The target is a DUF2188 domain-containing protein from Bradyrhizobium: MSEGEFSVIEFYDNGTHAYVARELDAKSAVELAKACIDTALVIGGVVNQIVITDGGGFTAFQWERGKGIVFTERS

The starting binder is an antibody Fv, its heavy and light chains each numbered sequentially: VH: QVQLVQSGAEMKKPGSSVKVSCKASGGTSTRKYIDWVRQAPGQGLEWMGGIDIRSGTPKYAEKFQGRLTITADRATNTAYMELSSLRFEDTAIYYCARAPDDHPFFRYLAYWGQGTLVTVSS VL: DIVMTQSPLSLPVTPGEPASISCRSNQSLLNFDGNSYLNWYLQRPGQSPQVLIYFASRRAPGVPDRFSGSGSGTDFTLKISRVEAEDVGVYYCMQSLQRPLTFGPGTKVDIK

Modelled complex:
Amino acid sequence: MSEGEFSVIEFYDNGTHAYVARELDAKSAVELAKACIDTALVIGGVVNQIVITDGGGFTAFQWERGKGIVFTERS
Amino acid sequence: QVQLVQSGAEMKKPGSSVKVSCKASGGTSTRKYIDWVRQAPGQGLEWMGGIDIRSGTPKYAEKFQGRLTITADRATNTAYMELSSLRFEDTAIYYCARAPDDHPFFRYLAYWGQGTLVTVSS
Amino acid sequence: DIVMTQSPLSLPVTPGEPASISCRSNQSLLNFDGNSYLNWYLQRPGQSPQVLIYFASRRAPGVPDRFSGSGSGTDFTLKISRVEAEDVGVYYCMQSLQRPLTFGPGTKVDIK
């Protein structure tokens, strides 16, 4: 499996975050973020954002509960 | 604590190339990204590019595309920049720098190497 | 590219008195996360830059509380409540909203 620069991060209502995965290529990161979004929609609860960042911490993708996809980087 | 140690000063001729190293150590990093910033004598700061050390994926300022190559050695946690076709105006101090890694949105350059003076003269 | 400007470019100061430096960007630095991605650095003579402020108003660890940042969007200010001799150097603002990272031209603070 080739290594990538992307991380998938969940943000929670209490202001904390967790890295779901790191070192993903872009395709794997999008697939994982989609799975995280689906889970957040099904269970409701505390996940309020799902974000993909590149290696430098710049946002490549952002989903926000209630608003949907609010940012996508075209590269 | 995070430390960035750079290779020593270089004297170069126009048209040649220079390669500068930046070894990162310390910290409990979850993100291993190194940025390169230069400063010509008496001038301001200019971002050149950066690299994710783990994936080896570089990013470049458009100004330097074609002349700048940024690479990394994951095993030694070291980033390199190589600037080719050197000109007199490339005389500068070259810094590596890194953001803190305790929040995914921290992008400010908290840790800086000591700088590497590259002098381009005939 | 986001262009950053600073004023004044040179700021003579008297120790013990306040100082204020302005930074402006040609487009908003406000991100969808509610933060303005504006950072302040001090470069003392002969030294590497040192971060003072991130997210426009947050002091980096170890930075004295005489330094404060304010502003949002396109207009930002760094204030030093009481200047000390060790505060001499060049102050740069920098945007980290998008690549390329861009710096202001610098404000040289010196004792008059």
């Amino acid at each position: 499996m080739s290594e990538g620069e992307f991380s998938v991060i969940e943000f929670y209502d209490n202001g904390t975050h967790a890295y779901v995965a790191r070192e993903l290529d872009a395709k794997s990161a999008v697939e994982l973020a989609k799975a995280c979004i689906d889970t957040a929609l099904v269970i409701g609860g505390v996940v309020n954002q799902i974000v993909i960042t590149d290696g430098g911490g710049f946002t490549a993708f952002q989903w926000e509960r209630g608003k949907g996809i609010v940012f996508t980087e075209r590269s | 604590q995070v430390q960035l140690v750079q290779s020593g000063a270089e004297m170069k001729k126009p048209g040649s190339s220079v390669k500068v190293s930046c070894k990162a150590s310390g910290g409990t990093s979850t993100r291993k990204y190194i940025d390169w910033v230069r400063q010509a004598p008496g001038q301001g700061l200019e971002w050149m590019g950066g690299i994710d050390i783990r994936s080896g994926t570089p990013k470049y300022a458009e100004k330097f595309q074609g002349r700048l190559t940024i690479t990394a050695d994951r095993a030694t946690n070291t980033a390199y920049m190589e600037l080719s076709s050197l000109r007199f105006e490339d005389t500068a101090i070259y810094y590596c720098a890194r953001a803190p890694d305790d929040h995914p949105f921290f992008r400010y350059l908290a840790y800086w190497g000591q700088g590497t003076l590259v002098t381009v003269s005939s | 590219d986001i262009v950053m400007t600073q004023s004044p470019l040179s700021l003579p100061v008297t120790p013990g008195e306040p100082a204020s430096i302005s930074c402006r960007s040609n487009q908003s630095l406000l991100n969808f996360d509610g933060n303005s991605y504006l950072n302040w650095y001090l470069q003392r003579p002969g030294q590497s830059p040192q971060v003072l402020i991130y997210f426009a108003s947050r002091r980096a660890p170890g930075v004295p509380d005489r330094f404060s940042g304010s502003g949002s969007g396109t207009d930002f200010t760094l204030k030093i409540s009481r200047v000390e001799a060790e505060d001499v150097g060049v102050y740069y603002c920098m945007q980290s909203l998008q690549r390329p990272l861009t710096f202001g031209p610098g404000t040289k603070v010196d004792i008059k």

All structures and outcomes here are computed predictions, not laboratory measurements.

For the light F32I mutant, predicted affinity holds about steady. In CDR-L1, the phenylalanine rests against target T59, Q62 and F71, while isoleucine keeps Q62 and reaches V70. Either hydrophobic side chain seems adequate. The starting design remains the template, the best design so far, on which each replacement is made.

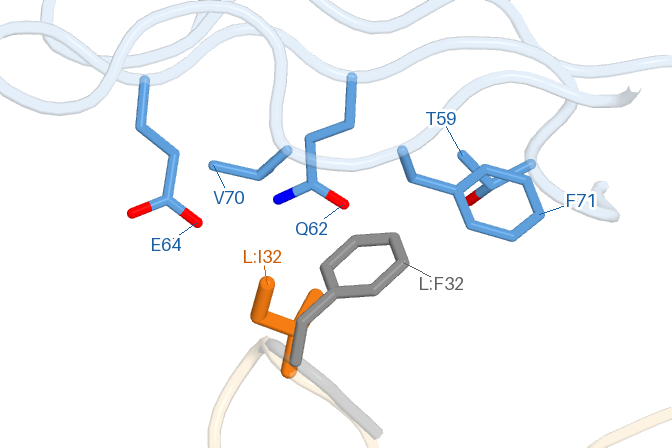
Light F32I beside target T59, Q62, V70 and F71, with the old side chain gray, the new one orange and target residues blue. Each close-up shows one of several predicted models, with close polar atoms joined by dashes; the text follows the consensus of the predictions, so the two can differ.

Here heavy Y33H keeps modelled binding about level. Histidine lies against target G55 and G56, as the CDR-H1 tyrosine does. Glycines leave the backbone exposed, and either flat ring can plausibly cover it. The template keeps tyrosine.

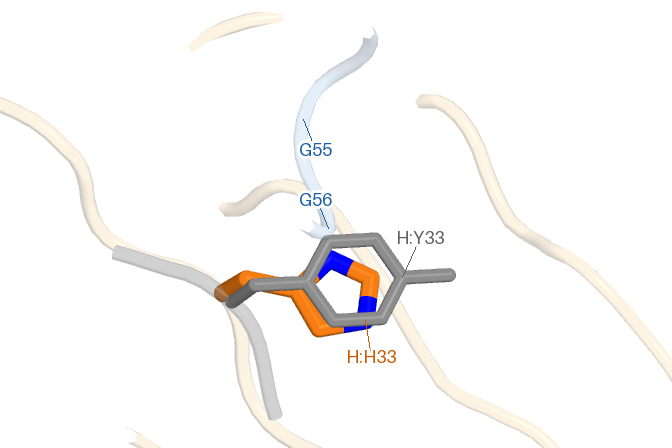
Heavy Y33H beside target G55 and G56.

Introducing heavy D52S raises the binder's predicted affinity. The CDR-H2 aspartate touches target E5 and G55, placing its negative charge near that of E5. Serine still touches E5, presumably without the repulsion. Heavy S55 gains a hydrogen bond to target E5 and heavy R54 a salt bridge to target E3, although heavy K59 loses its bridge to E5. This mutant becomes the template.

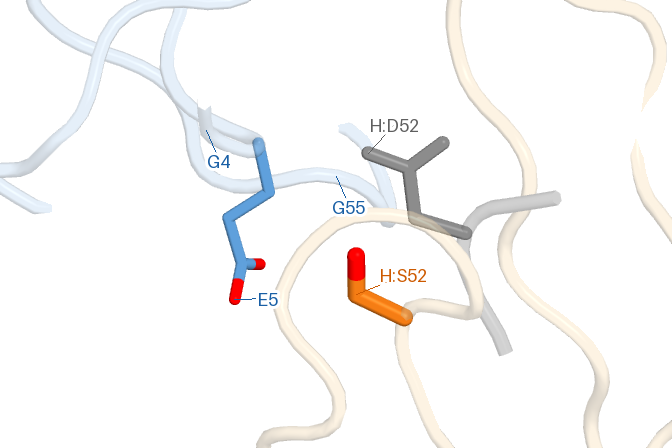
Heavy D52S beside target G4, E5 and G55.

With heavy Y33F, interaction with the target is expected to be disfavoured. The ring still covers target G55 and G56, so its own contacts do not explain the decline. The missing hydroxyl may act indirectly, since the hydrogen bond from heavy S55 to target E5 disappears, as does packing against target G57 and F58. Tyrosine stays.

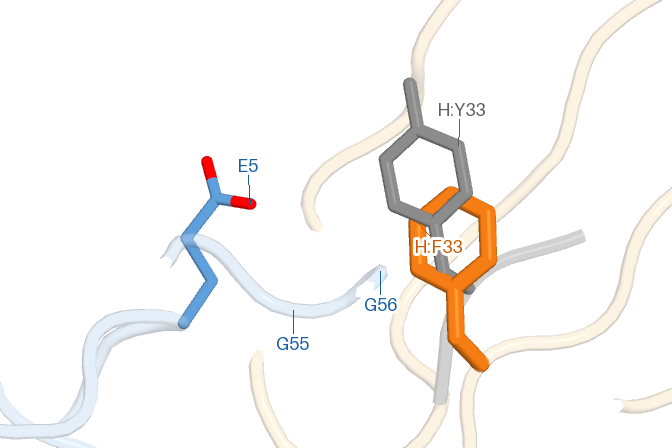
Heavy Y33F beside target E5, G55 and G56.

When binding is modelled for heavy F105Y, the result is a loss relative to the template. This CDR-H3 phenylalanine sits on target strand residues F11, V51 and T53, of which tyrosine retains only F11. A hydroxyl probably suits this largely nonpolar patch poorly, and the replacement is dropped.

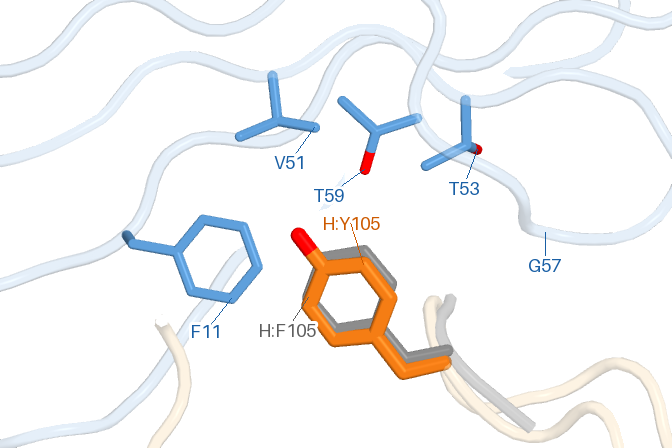
Heavy F105Y beside target F11, V51 and T53.

For the heavy F105L mutant, predicted affinity improves. Leucine also retains only target F11, but light F32 now packs against that ring too. Because tyrosine and leucine give up the same contacts with opposite outcomes, the likely advantage is the fit of a smaller, wholly nonpolar side chain. The template now carries heavy D52S/F105L.

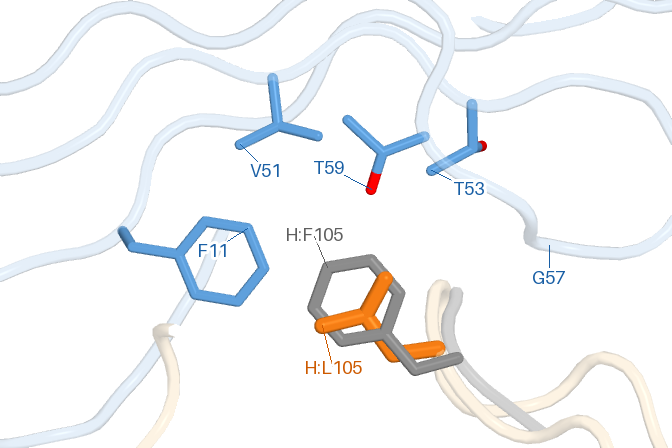
Heavy F105L beside target F11, V51 and T53.

Here heavy L105D sharply lowers computed binding. Aspartate abandons target F11 and only grazes H17, while heavy T30 loses its hold on target R22 and E23. A carboxylate is costly to remove from water, which supports the inference that this position needs a hydrophobic residue. Leucine stays.

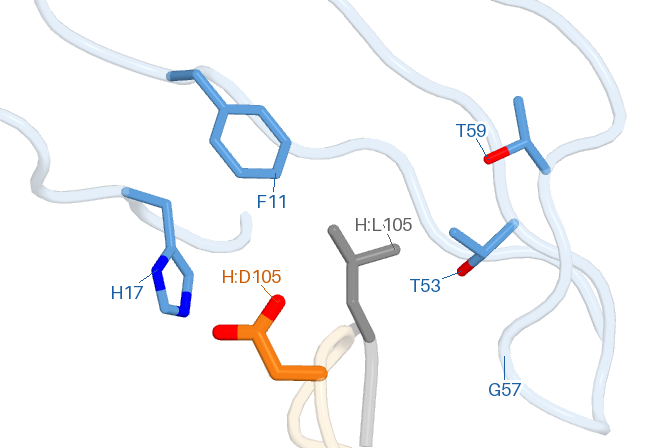
Heavy L105D beside target F11, H17 and T53.

Introducing heavy T30Y leaves predicted affinity much as it is. The CDR-H1 threonine hydrogen-bonds to target R22 and touches E23, whereas tyrosine simply lies against R22. Ring packing on the arginine may offset the lost bond. The template is unchanged.

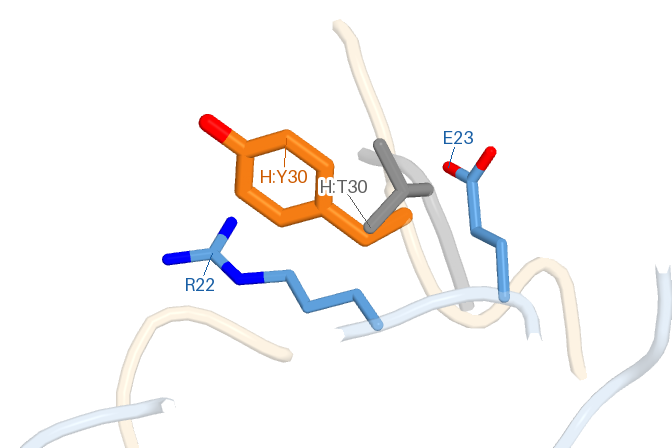
Heavy T30Y beside target R22 and E23.

With heavy R54N, the modelled interaction is disfavoured. The CDR-H2 arginine forms salt bridges with target E3 and E23 and a hydrogen bond to the backbone of G4. Asparagine merely brushes G4 and E23, apparently lacking the reach and charge to engage this acidic region. Arginine is retained.

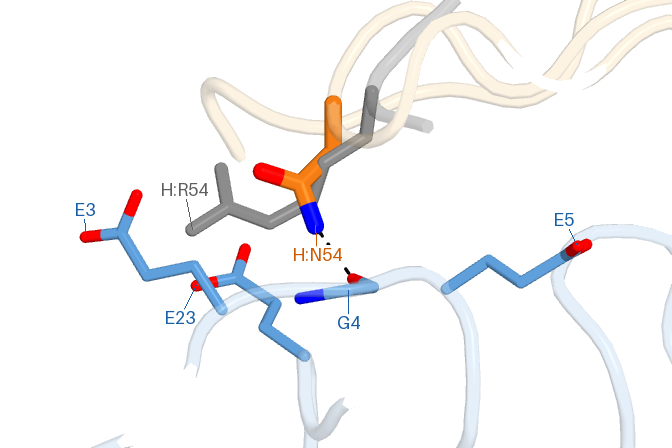
Heavy R54N beside target E3, G4, E5 and E23.

When binding is computed for light D33N, the result is a large loss against the template. Neither residue at this CDR-L1 position makes a lasting target contact, so there is no direct explanation. Heavy-chain contacts around target E5 rearrange, and an effect on loop shape or overall charge is possible but unproven. Aspartate stays.

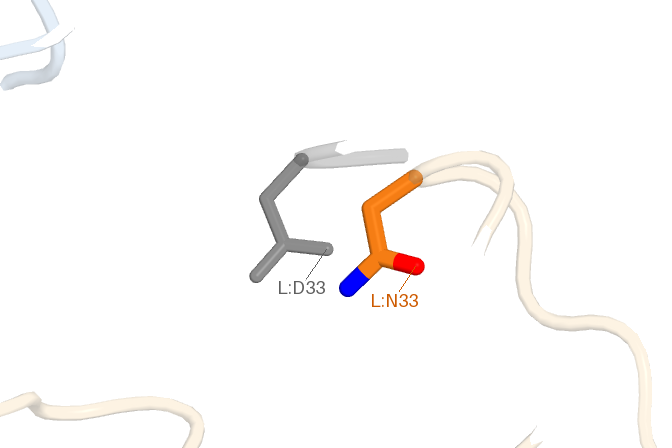
Light D33N, with no target residue near enough to be drawn.

For the heavy T57R mutant, expected affinity holds roughly steady. The CDR-H2 threonine scarcely reaches target E5, while arginine forms a salt bridge with it. The cost of desolvating and ordering a long side chain may cancel the attraction, and heavy R31 also comes near the like-charged target R22. The replacement is not carried forward.

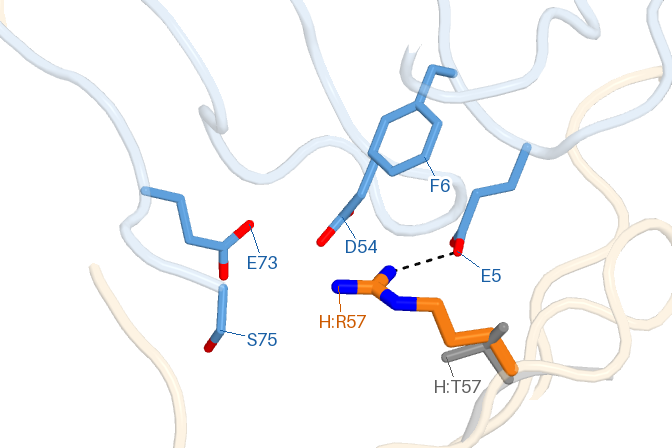
Heavy T57R beside target E5, F6, D54 and E73.

Here light S36Y keeps predicted binding about the same. Neither serine nor tyrosine at this CDR-L1 position engages the target consistently, so the added bulk appears to be tolerated but unused. The template keeps serine.

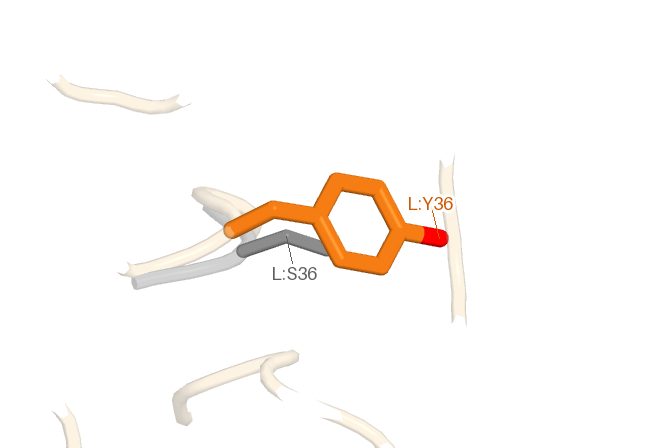
Light S36Y, with no target residue within drawing distance.

Introducing heavy R31N lowers the binder's modelled affinity. The CDR-H1 arginine rests on target G55. Asparagine instead touches target E5 and E23 and hydrogen-bonds to the E5 backbone. Heavy S29 and Y33 gain hydrogen bonds too, but heavy T30 lets go of target R22 and E23. The new bonds seemingly fail to repay the loss of the original arrangement, and arginine stays.

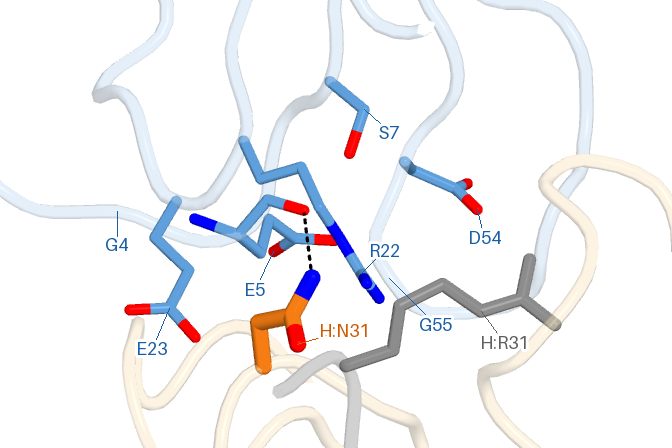
Heavy R31N beside target E5, R22, E23 and G55.

With heavy T30R, interaction with the target is predicted to be essentially unaffected. Arginine gains a salt bridge to target E23, but gives up threonine's hydrogen bond to target R22 and brings a positive charge close to it. These effects plausibly cancel, and the template keeps threonine.

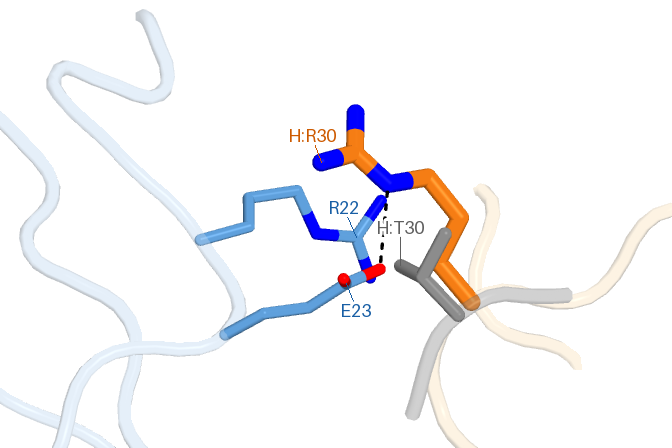
Heavy T30R beside target R22 and E23.

When binding is modelled for heavy R31Q, the mutant falls below the template. Glutamine only skims target G55 and nearby residues, and heavy T30 again loses its hydrogen bond to target R22. That bond is dispensable in the heavy T30 mutants, so the decline with both amides more likely reflects the loss of arginine's length or charge. The replacement is dropped.

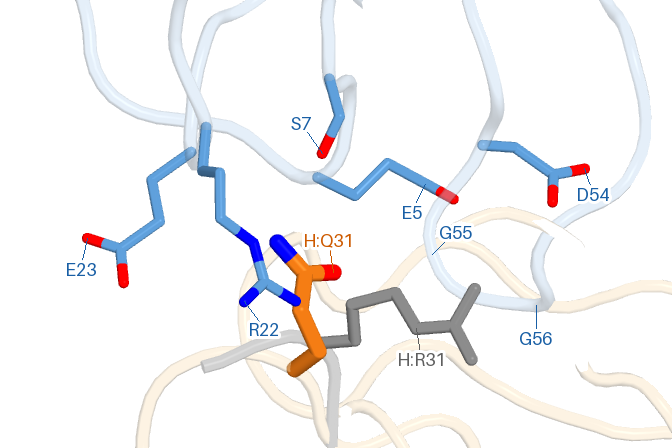
Heavy R31Q beside target E5, S7, R22, E23 and G55.

For the heavy S52F mutant, computed affinity stays about level. Phenylalanine keeps serine's contact with target E5 and adds G55. Heavy R31 gains a salt bridge to target E23, while heavy T30 and S55 lose hydrogen bonds. That small and large neutral residues fare alike suggests the original aspartate's drawback is its charge. Serine is retained.

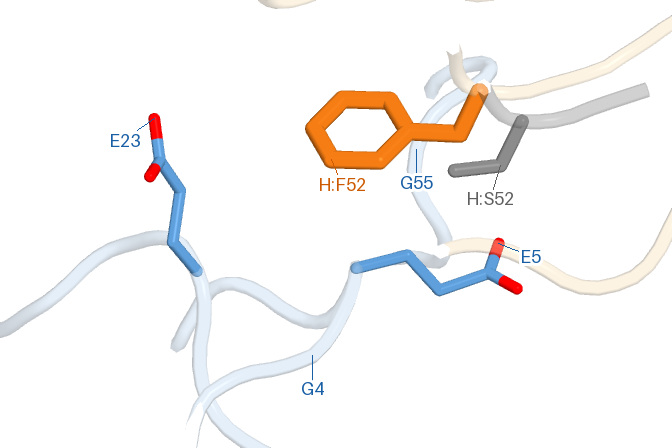
Heavy S52F beside target G4, E5, E23 and G55.

Here heavy Y33T greatly lowers predicted binding. The ring's packing on target G55 and G56 gives way to a hydrogen bond between the threonine backbone and that of G55, and heavy T30 and S55 lose hydrogen bonds. With histidine tolerated in the earlier template and phenylalanine disfavoured, the position appears to prefer a ring bearing a polar group. Tyrosine stays.

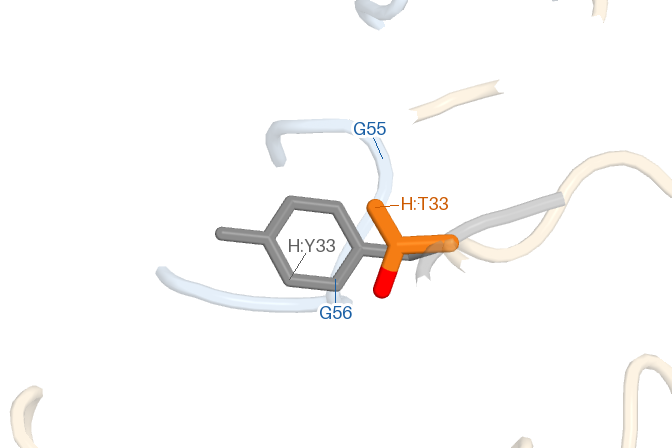
Heavy Y33T beside target G55 and G56.

The best design overall is heavy D52S/F105L. It is predicted to bind far better than the starting design, and its interface is modelled with moderate confidence.

Its sequence is: VH: QVQLVQSGAEMKKPGSSVKVSCKASGGTSTRKYIDWVRQAPGQGLEWMGGISIRSGTPKYAEKFQGRLTITADRATNTAYMELSSLRFEDTAIYYCARAPDDHPLFRYLAYWGQGTLVTVSS VL: DIVMTQSPLSLPVTPGEPASISCRSNQSLLNFDGNSYLNWYLQRPGQSPQVLIYFASRRAPGVPDRFSGSGSGTDFTLKISRVEAEDVGVYYCMQSLQRPLTFGPGTKVDIK

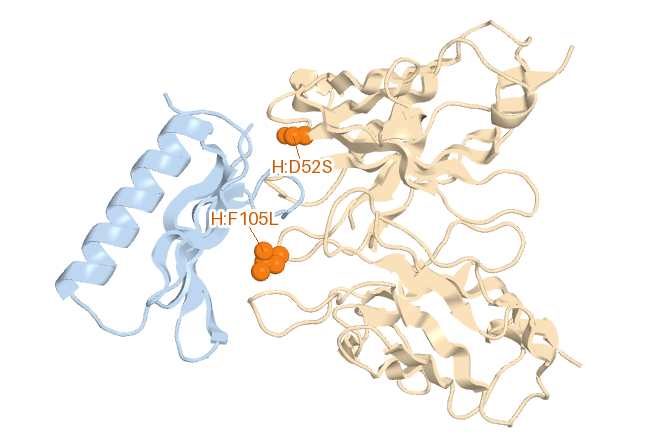
The final complex, with the target pale blue, the binder pale orange and the heavy D52S/F105L side chains as orange spheres.

The predictions favour a binder that meets the target's strands with nonpolar side chains. Heavy P104 lies on target I9, H17 and Y19, while heavy L105 and light F32 share target F11. Leucine is the best residue tried at heavy 105, where a hydroxyl and especially a negative charge are best avoided.

Around target E3, E5 and E23, they favour a long, positive side chain at heavy 54 and a neutral one at heavy 52, with heavy S55 hydrogen-bonding to E5. Further arginines at heavy 30 or 57 add salt bridges without a clear predicted gain.

Along the target loop from D54 to F58, the preference is for a polar aromatic ring at heavy 33 and arginine over an amide at heavy 31. Heavy R107 and light R99 and L101 also hold this loop, although no mutant tests them. Light D33 is best kept as well, since even a conservative replacement with no lasting target contact can carry a large predicted cost.